# Mutating a minibinder against a zeta toxin domain protein

The target is a zeta toxin domain-containing protein from Pseudomonadota. Its binding site is formed mainly by helices and loops, with several arginines around a patch of nonpolar side chains.

Target sequence: MPTLHVIAGPNGCGKSTLTRTKYFGNTLIIDPDAIARRQSDGYAIQSPARVALMQRRAALESCQTHLIETTLSGKGVFRHVESARKKGYTVSLHYIFLESPDVALDRIRNRVKLGGNHVEKEDVKRRFERSYKHLPIMIAQSDEVCLYDNSDSDQPLKIIAKFKYGSWWNEIPDWAVKAIKQSKELDQG

Starting minibinder, 89 residues: NYTLDDFYKKAYKELSKKHKIKELSLDDLIDFFEYLDINGPEFKELYNNQQKKNGGKEFTAKEYQKILDEAIKIFDKPLKKFVEEIKKQ

Here is the predicted structure of the unmutated complex.
């Protein structure tokens, strides 16, 4: 049974770090930022966004286990998840929380110094807020969930809560309680 | 020479400047290109027909500008609607 891994969180939260350090087996990774970096190093005939979209569609069409990285600030990921669920995919969510947009901005500024993609300050704040607003919806559509806090650089990617085998396994901080409660309300509707 | 996607990007830049829309992230652009595939297939057909007429040769400056002008016209309303929708989120 194929798995769709969704690695989600605001810009600067550590999605690529999680993808590199956590074992996902033999999984196709669809990372728009990595595609953009690869194309800026050479000639490209298609935009990174278009390449990512086509890779997502091809993976679904072939029923291939794959991983997508997303800010979760837009609604397109929900269409992809819905299509995967209809094809019998297990959906596994990994969401990386940051305590404020300022933490995200600081991480992005450091990433730009190291050759990462640039994102404007106002866009960071907007996407941060939307990402968190969309989290309950994504939890409600997922079969497995792992929530991380990456706010403290001394405790990187701290696991806060897991949902597996139909239940939550941890004491849950206030920010996660709200999202989990909202996801249960969507499930009941 | 110029791909379908190059015209999408150029039309997006022109319309974003015209309407004072903040630049979309890569995630937003993925969503927008998907939105265009669903809600604006007529430009894709126009581009493909021009490619057939050219037999794979490079677009002239006149052909390029004509295709870009059509992209701008076709995408104007969809882009505004898409941006309004993401603002409601």
């Amino acid at each position: 049974m194929p798995t769709l891994h969704v690695i989600a969180g605001p810009n600067g939260c550590g999605k690529s770090t999680l993808t590199r350090t956590k074992y996902f087996g033999n999984t196709l990774i669809i990372d728009p930022d990595a595609i953009a970096r690869r194309q800026s190093d050479g000639y490209a005939i298609q935009s990174p966004a278009r390449v990512a979209l086509m890779q997502r569609r091809a993976a679904l069409e072939s029923c291939q286990t794959h991983l997508i990285e997303t800010t979760l600030s837009g609604k397109g990921v929900f269409r992809h998840v819905e299509s995967a669920r209809k094809k019998g995919y297990t959906v596994s969510l990994h969401y990386i929380f940051l305590e404020s947009p300022d933490v995200a901005l600081d991480r992005i500024r450091n990433r730009v110094k190291l050759g990462g993609n640039h994102v404007e300050k106002e866009d960071v704040k907007r996407r941060f807020e939307r990402s968190y607003k969309h989290l309950p919806i994504m939890i409600a559509q997922s079969d497995e969930v792992c929530l991380y806090d990456n706010s403290d650089s001394d405790q990187p990617l701290k696991i806060i809560a897991k949902f597996k085998y139909g239940s939550w396994w941890n004491e849950i901080p206030d920010w996660a309680v709200k999202a989990i409660k909202q996801s249960k309300e969507l499930d009941q509707g | 020479n110029y791909t379908l996607d190059d015209f999408y990007k150029k039309a997006y830049k022109e319309l974003s400047k015209k309407h004072k829309i903040k630049e979309l992230s890569l995630d937003d652009l993925i969503d927008f290109f998907e939105y265009l595939d669903i809600n604006g297939p007529e430009f894709k057909e126009l581009y493909n027909n021009q490619q057939k007429k050219n037999g794979g040769k490079e677009f002239t400056a006149k052909e390029y500008q004509k295709i870009l002008d059509e992209a701008i016209k076709i995408f104007d309303k969809p882009l505004k609607k898409f941006v309004e929708e993401i603002k409601k989120q």

All structures and binding changes described here are computed predictions, not measurements.

The binder's second helix lies across the site, setting its Ile30 against target Pro32, Ala49, Ala52, Leu53 and Arg56. Its first helix meets target Ser47 and Arg50, and its C-terminal end reaches target Arg130. Every mutation is in the binder, and each variant is built on and compared with the best design so far.

## D31E and Q89R

Asp31, in helix 2, hydrogen-bonds to the backbone of target Gly76, while the terminal Gln89 rests against target Lys75 and Arg130. Judged against the starting design, this variant's predicted hold on the target is looser.

Glu31 bonds to the backbone of target Lys75 instead, and Arg89 keeps only the contact with target Arg130. The shifted bond or the pairing of positive charges may be responsible. Neither mutation is kept.

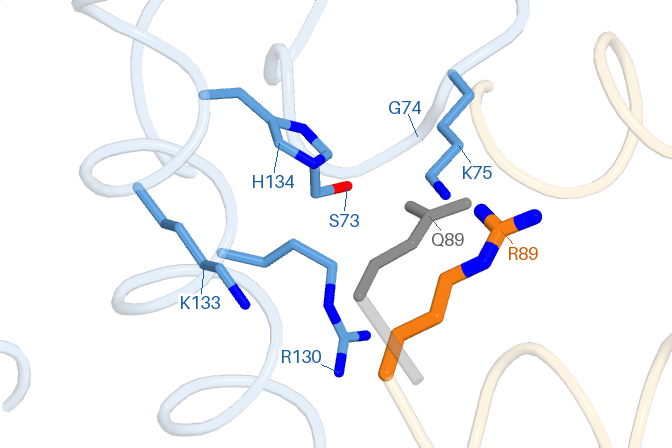
Q89R near target Lys75 and Arg130, with the old side chain gray, the new one orange and target residues blue. These views use one predicted model apiece and draw its polar contacts as dashes; only those that persist from model to model count as bonds in the text.

## T3L and D27T

Thr3, in helix 1, has no lasting contact with the target, whereas Asp27, in helix 2, hydrogen-bonds to the side chain and backbone of target Thr71. Under these mutations, the interface is expected to become much weaker.

The variant cannot be placed reliably on the target, so its contacts are unknown. Threonine may be unable to replace the carboxylate at position 27, although T3L could contribute. Both are discarded.

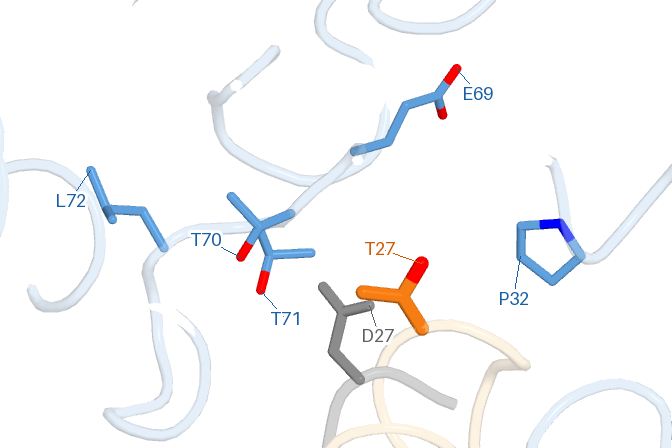
D27T with target Pro32, Thr70 and Thr71.

## D6Y

Asp6 sits in helix 1 and makes no consistent contact with the target. After D6Y, predicted binding improves.

Tyr6 just grazes target Ile45, and binder Lys44 now lies near the similarly charged target Arg57. An aromatic ring plausibly suits isoleucine better than a carboxylate does, but so light a contact explains the gain only in part. D6Y is carried forward.

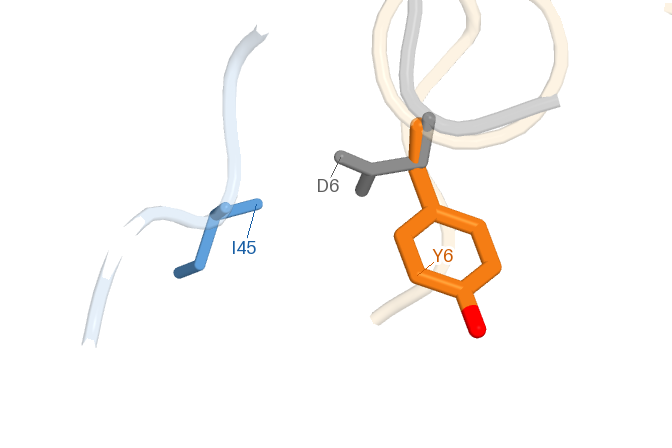
D6Y beside target Ile45, with the old binder laid onto the new pose.

## D5H and I86W

Asp5, in helix 1, lies against target Gln46 and forms a salt bridge with target Arg50. Ile86, in helix 4, brushes target Arg130. Compared with the best design so far, the variant's modelled hold is looser.

His5 keeps both neighbours but loses the salt bridge. Trp86 spreads over target Arg126, Arg127 and Arg130, while binder Asp28 loses its bridge to the last of these. The added surface apparently does not repay the lost charge pairs, and the variant is dropped.

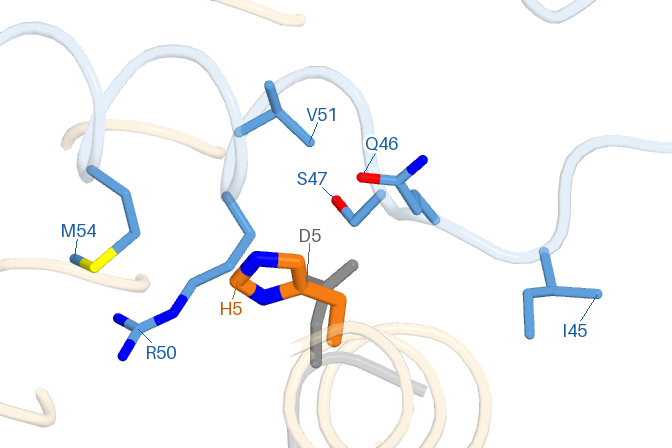
D5H with target Gln46 and Arg50.

## D5G and D27P

Asp5 pairs with target Arg50, and Asp27 now hydrogen-bonds to target Thr70 as well as Thr71. With glycine and proline in their places, the interface is predicted to become far weaker.

Both new residues only skim the target. The salt bridge and hydrogen bonds disappear, and binder Ile30 leaves target Arg56. These losses probably outweigh the contacts gained elsewhere, and glycine may also destabilize helix 1. Neither mutation is retained.

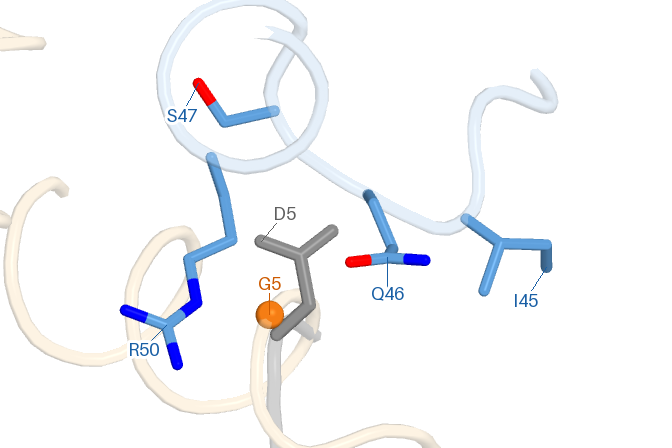
D5G with target Gln46, Ser47 and Arg50.

## F33D

Phe33, in helix 2, covers target Ser47, Ala49 and Arg50. After F33D, computed binding deteriorates sharply.

Asp33 makes only glancing contacts and forms no salt bridge with target Arg50. Nearby, binder Tyr8, Lys9 and Leu29 lose their interactions with target Arg50, Ala44 and Ala49, respectively. This single mutation suggests that the position needs nonpolar bulk, even beside an arginine. Phe33 stays.

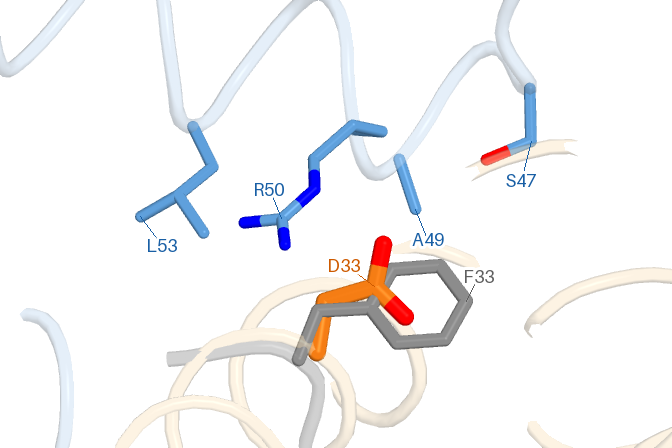
F33D with target Ser47, Ala49, Arg50 and Leu53.

## D28A and I38M

In helix 2, Asp28 forms a salt bridge with target Arg130, and Ile38 lightly touches target Arg79. Relative to the best design so far, this variant is predicted to hold the target more loosely.

Met38 makes fuller contact with target Arg79, but Ala28 no longer engages the target, and binder Asp27 loses its bond to target Thr70. Removing an acid from an arginine-rich region is a plausible cause. Both mutations are set aside.

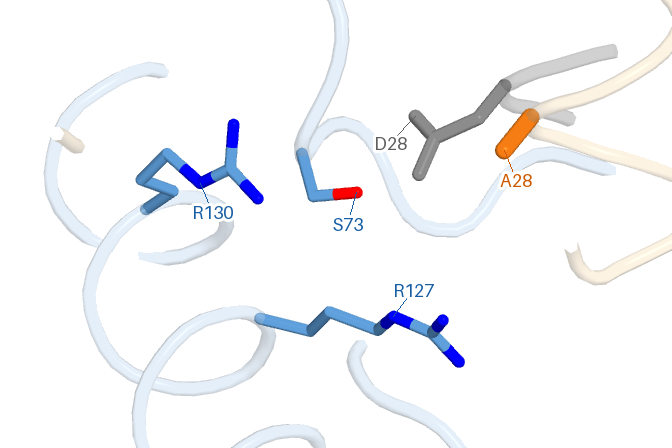
D28A with target Ser73, Arg127 and Arg130.

## E42L and I86K

Glu42, in helix 3, has no stable target partner, and Ile86 only just reaches target Arg130. Under this pair, the modelled interface becomes weaker.

Leu42 remains unengaged. Lys86 bonds through its backbone to target Arg130 but also brings a positive charge close to it. Binder Asp28 loses its salt bridge there, and binder Asp27 loses some contact with target Thr70 and Thr71. Repulsion may be unsettling the region. The variant is not kept.

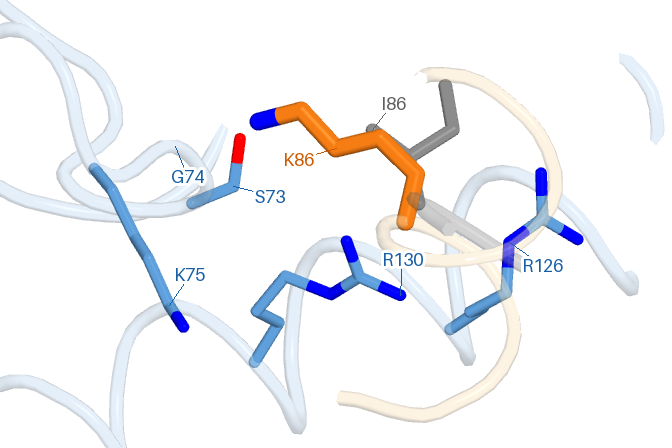
I86K with target Lys75, Arg126 and Arg130.

## F33K and P41K

Phe33 lies over target Ser47, Ala49 and Arg50, while Pro41, in helix 3, makes no persistent contact. With lysine at both positions, predicted binding deteriorates greatly.

No dependable model of the complex emerges. Lys33 would exchange the ring for a positive charge beside target Arg50, a likely penalty given F33D, though the share due to P41K is unknown. Both are rejected.

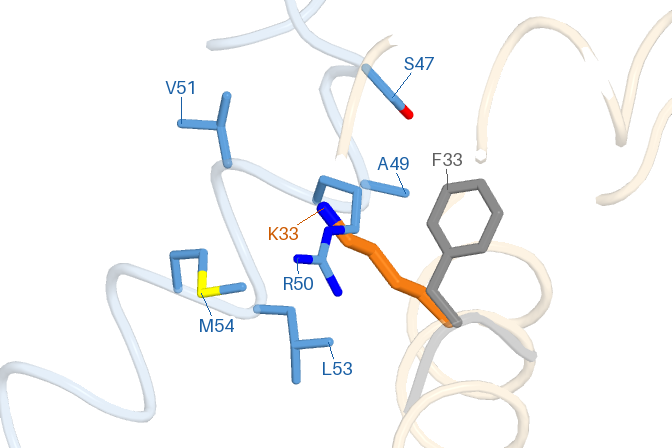
F33K near target Ala49 and Arg50, with the variant laid onto the earlier design's pose.

## D5N and E34D

Asp5 touches target Gln46 and pairs with target Arg50. Glu34, in helix 2, rests on target Leu53 and pairs with target Arg79. Judged against the best design so far, the variant's predicted hold is firmer.

Asn5 trades the salt bridge for hydrogen bonds to target Gln46 and Arg50. The shorter Asp34 keeps its partners and adds a bridge to target Arg57. Binder Tyr2, Lys22 and Ile38 also gain contacts. Either mutation could account for the gain by positioning its polar group better. Both are carried forward with D6Y.

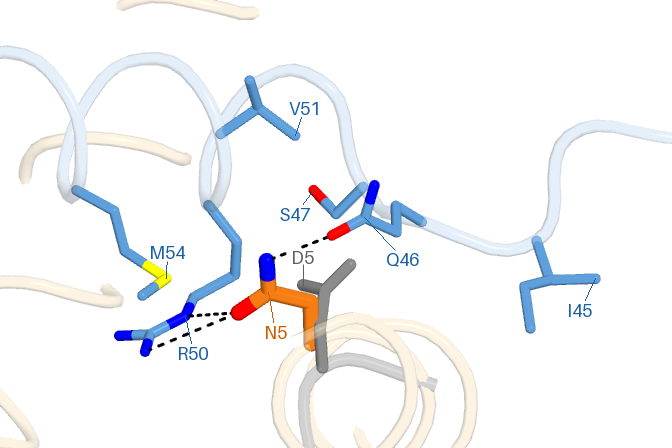
D5N with target Gln46, Ser47 and Arg50.

## N5D and Y8K

Asn5 hydrogen-bonds to target Gln46 and Arg50, and Tyr8, a turn further along helix 1, leans on the same arginine. Under these mutations, the interface is expected to become much weaker.

Asp5 regains its salt bridge in place of the hydrogen bonds, Lys8 puts a positive charge near target Arg50, and binder Tyr2 leaves target Gln46. Earlier designs tolerated Asp5, so repulsion and lost packing at position 8 seem the likelier cause. Asn5 and Tyr8 remain.

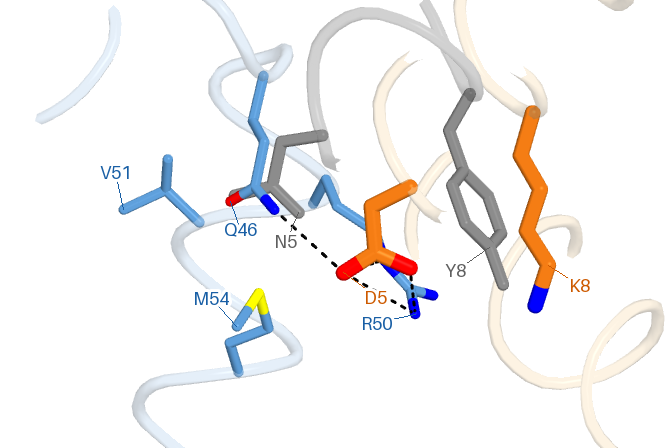
N5D and Y8K with target Gln46 and Arg50.

## F33A and Q89R

Phe33 sits against target Ala49 and Arg50, and Gln89 against target Arg130. After both are replaced, modelled binding deteriorates severely.

Arg89 retains its contact, but Ala33 offers only a backbone hydrogen bond to target Arg50. Binder Leu29 and Ile30 lose contact with target Ala49 and Leu53, respectively, and binder Asn5 loses its bond to target Gln46. The ring again appears to support its neighbours, though Q89R may add to the cost. The variant is discarded.

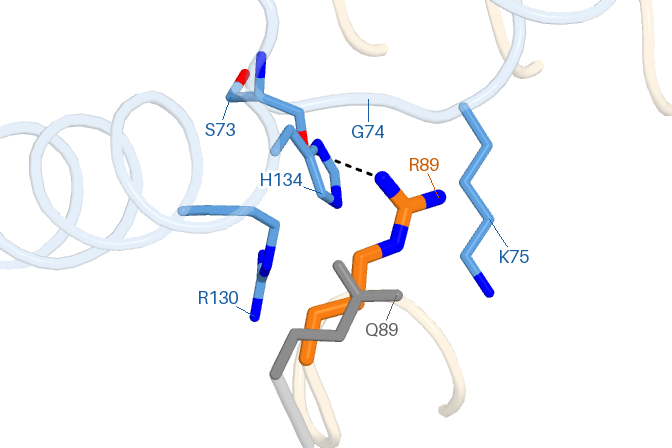
Q89R with target Lys75, Arg130 and His134.

## D27E and Y35Q

In the current design, Asp27 hydrogen-bonds to target Thr71, and Tyr35, also in helix 2, grazes target Arg79. Against the best design so far, this variant's computed hold is firmer.

Glu27 keeps the bonds to the side chain and backbone of target Thr71 and also bonds to target Thr70. Gln35 remains marginal, while binder Asp31 gains a salt bridge with target Arg79. Glutamate's longer reach may help, as may the room left by tyrosine, but the effects cannot be separated. Both are carried forward.

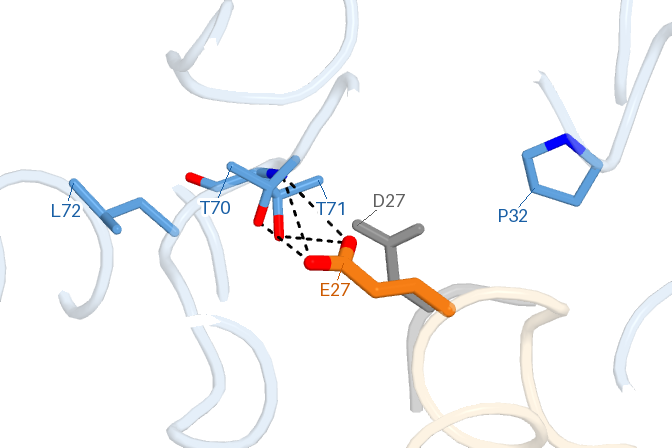
D27E with target Thr70 and Thr71.

## N1M and K9S

The terminal Asn1 brushes target Gln46 and Met54. Lys9, in helix 1, hydrogen-bonds to the backbone of target Ala44 and touches target Ser47. Under these mutations, the predicted interface becomes neither stronger nor weaker.

Met1 skims target Ile45, and Ser9 bonds to the backbone of target Ser47. Binder Leu26 gains contact with target Pro48, while binder Asn5 and Gln89 lose hydrogen bonding. The changes appear to cancel, and the best design so far is unchanged.

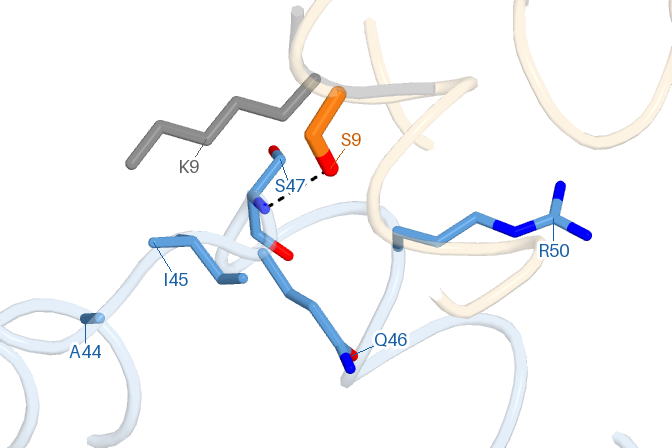
K9S with target Ala44, Gln46 and Ser47.

## D37L

Asp37, late in helix 2, forms salt bridges with target Arg50 and Arg57. After D37L, binding is predicted to deteriorate sharply.

The binder's position on the target becomes uncertain. Leucine is branched like aspartate but uncharged, which suggests that the arginines need a negative charge between them. Asp37 stays.

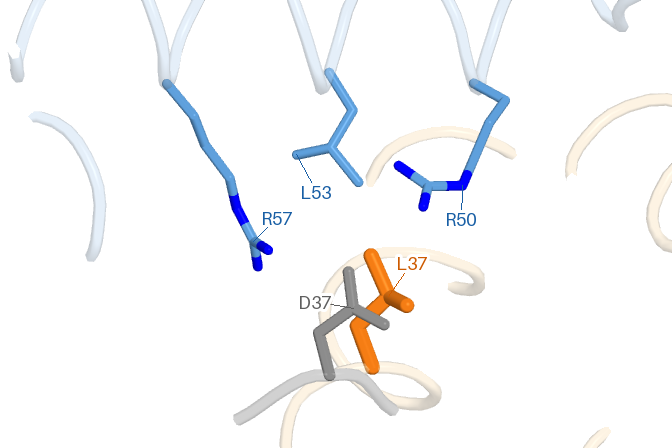
D37L with target Arg50, Leu53 and Arg57.

## E27A and D37E

Glu27 bonds to target Thr70 and Thr71, and Asp37 bridges target Arg50 and Arg57. Compared with the best design so far, the variant's expected hold is far looser.

Glu37 preserves the salt bridges, but Ala27 loses touch with the target, and binder Asp31 parts from target Gly76 and Arg79. The missing hydrogen bonds at position 27 are the likelier cause, although the longer acid at 37 is not tested alone. Neither is kept.

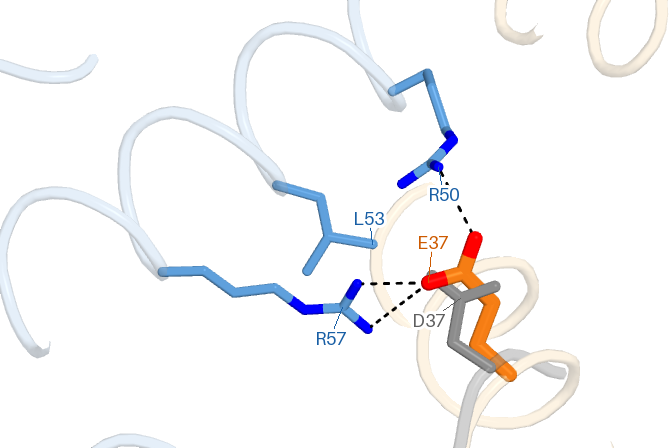
D37E with target Arg50, Leu53 and Arg57.

## Q35Y and D37Q

Gln35 scarcely reaches target Arg79, while Asp37 pairs with target Arg50 and Arg57. After these mutations, computed binding deteriorates greatly.

The complex is too uncertain for its contacts to be read. Earlier designs accommodated Tyr35, so suspicion falls on Gln37, which can hydrogen-bond but, like leucine, lacks the charge. Both mutations are dropped.

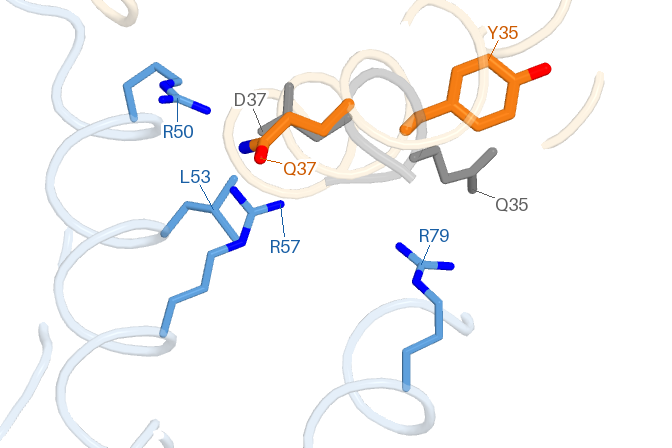
D37Q and Q35Y near target Arg50, Arg57 and Arg79, with the variant laid onto the earlier design's pose.

## The final design: D5N, D6Y, D27E, E34D and Y35Q

The best design overall is the variant that added D27E and Y35Q to D6Y, D5N and E34D. Its interface is modelled with confidence, and it is predicted to bind far better than the starting design.

Final sequence: NYTLNYFYKKAYKELSKKHKIKELSLEDLIDFFDQLDINGPEFKELYNNQQKKNGGKEFTAKEYQKILDEAIKIFDKPLKKFVEEIKKQ

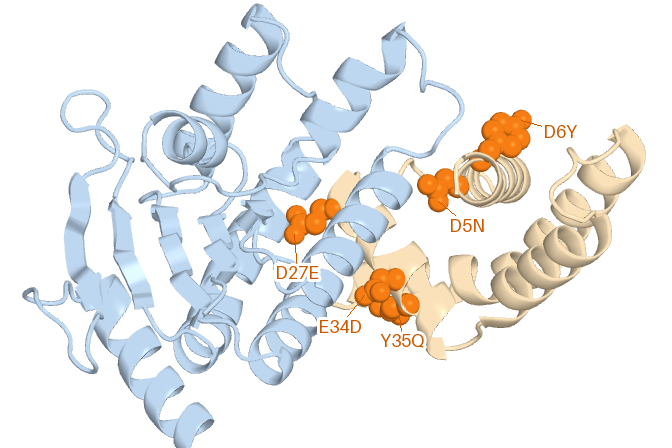
The final complex, with the target pale blue, the binder pale orange and side chains that differ from the start as orange spheres.

## What this target wants from a binder

The predictions favor a second helix with a nonpolar centre and acidic flanks. Binder Leu26, Leu29, Ile30 and Phe33 cover the patch around target Pro32, Ala49 and Leu53. Of these, only Phe33 is mutated here, and every variant lacking its ring fares much worse.

Around that centre, they favor an acid at binder position 27 to hydrogen-bond with target Thr70 and Thr71, and another at 37 between target Arg50 and Arg57. Aspartates at binder positions 28, 31 and 34 extend the pairing with target arginines. In helix 1, the preferred combination is a hydrogen-bonding Asn5, with Tyr6 against target Ile45 and Tyr8 against target Arg50.

The changes to avoid, as far as these mostly paired mutations show, are small or charged residues at binder position 33, loss of the acids at 27, 28 or 37, and new positive charges beside target Arg50 or Arg130.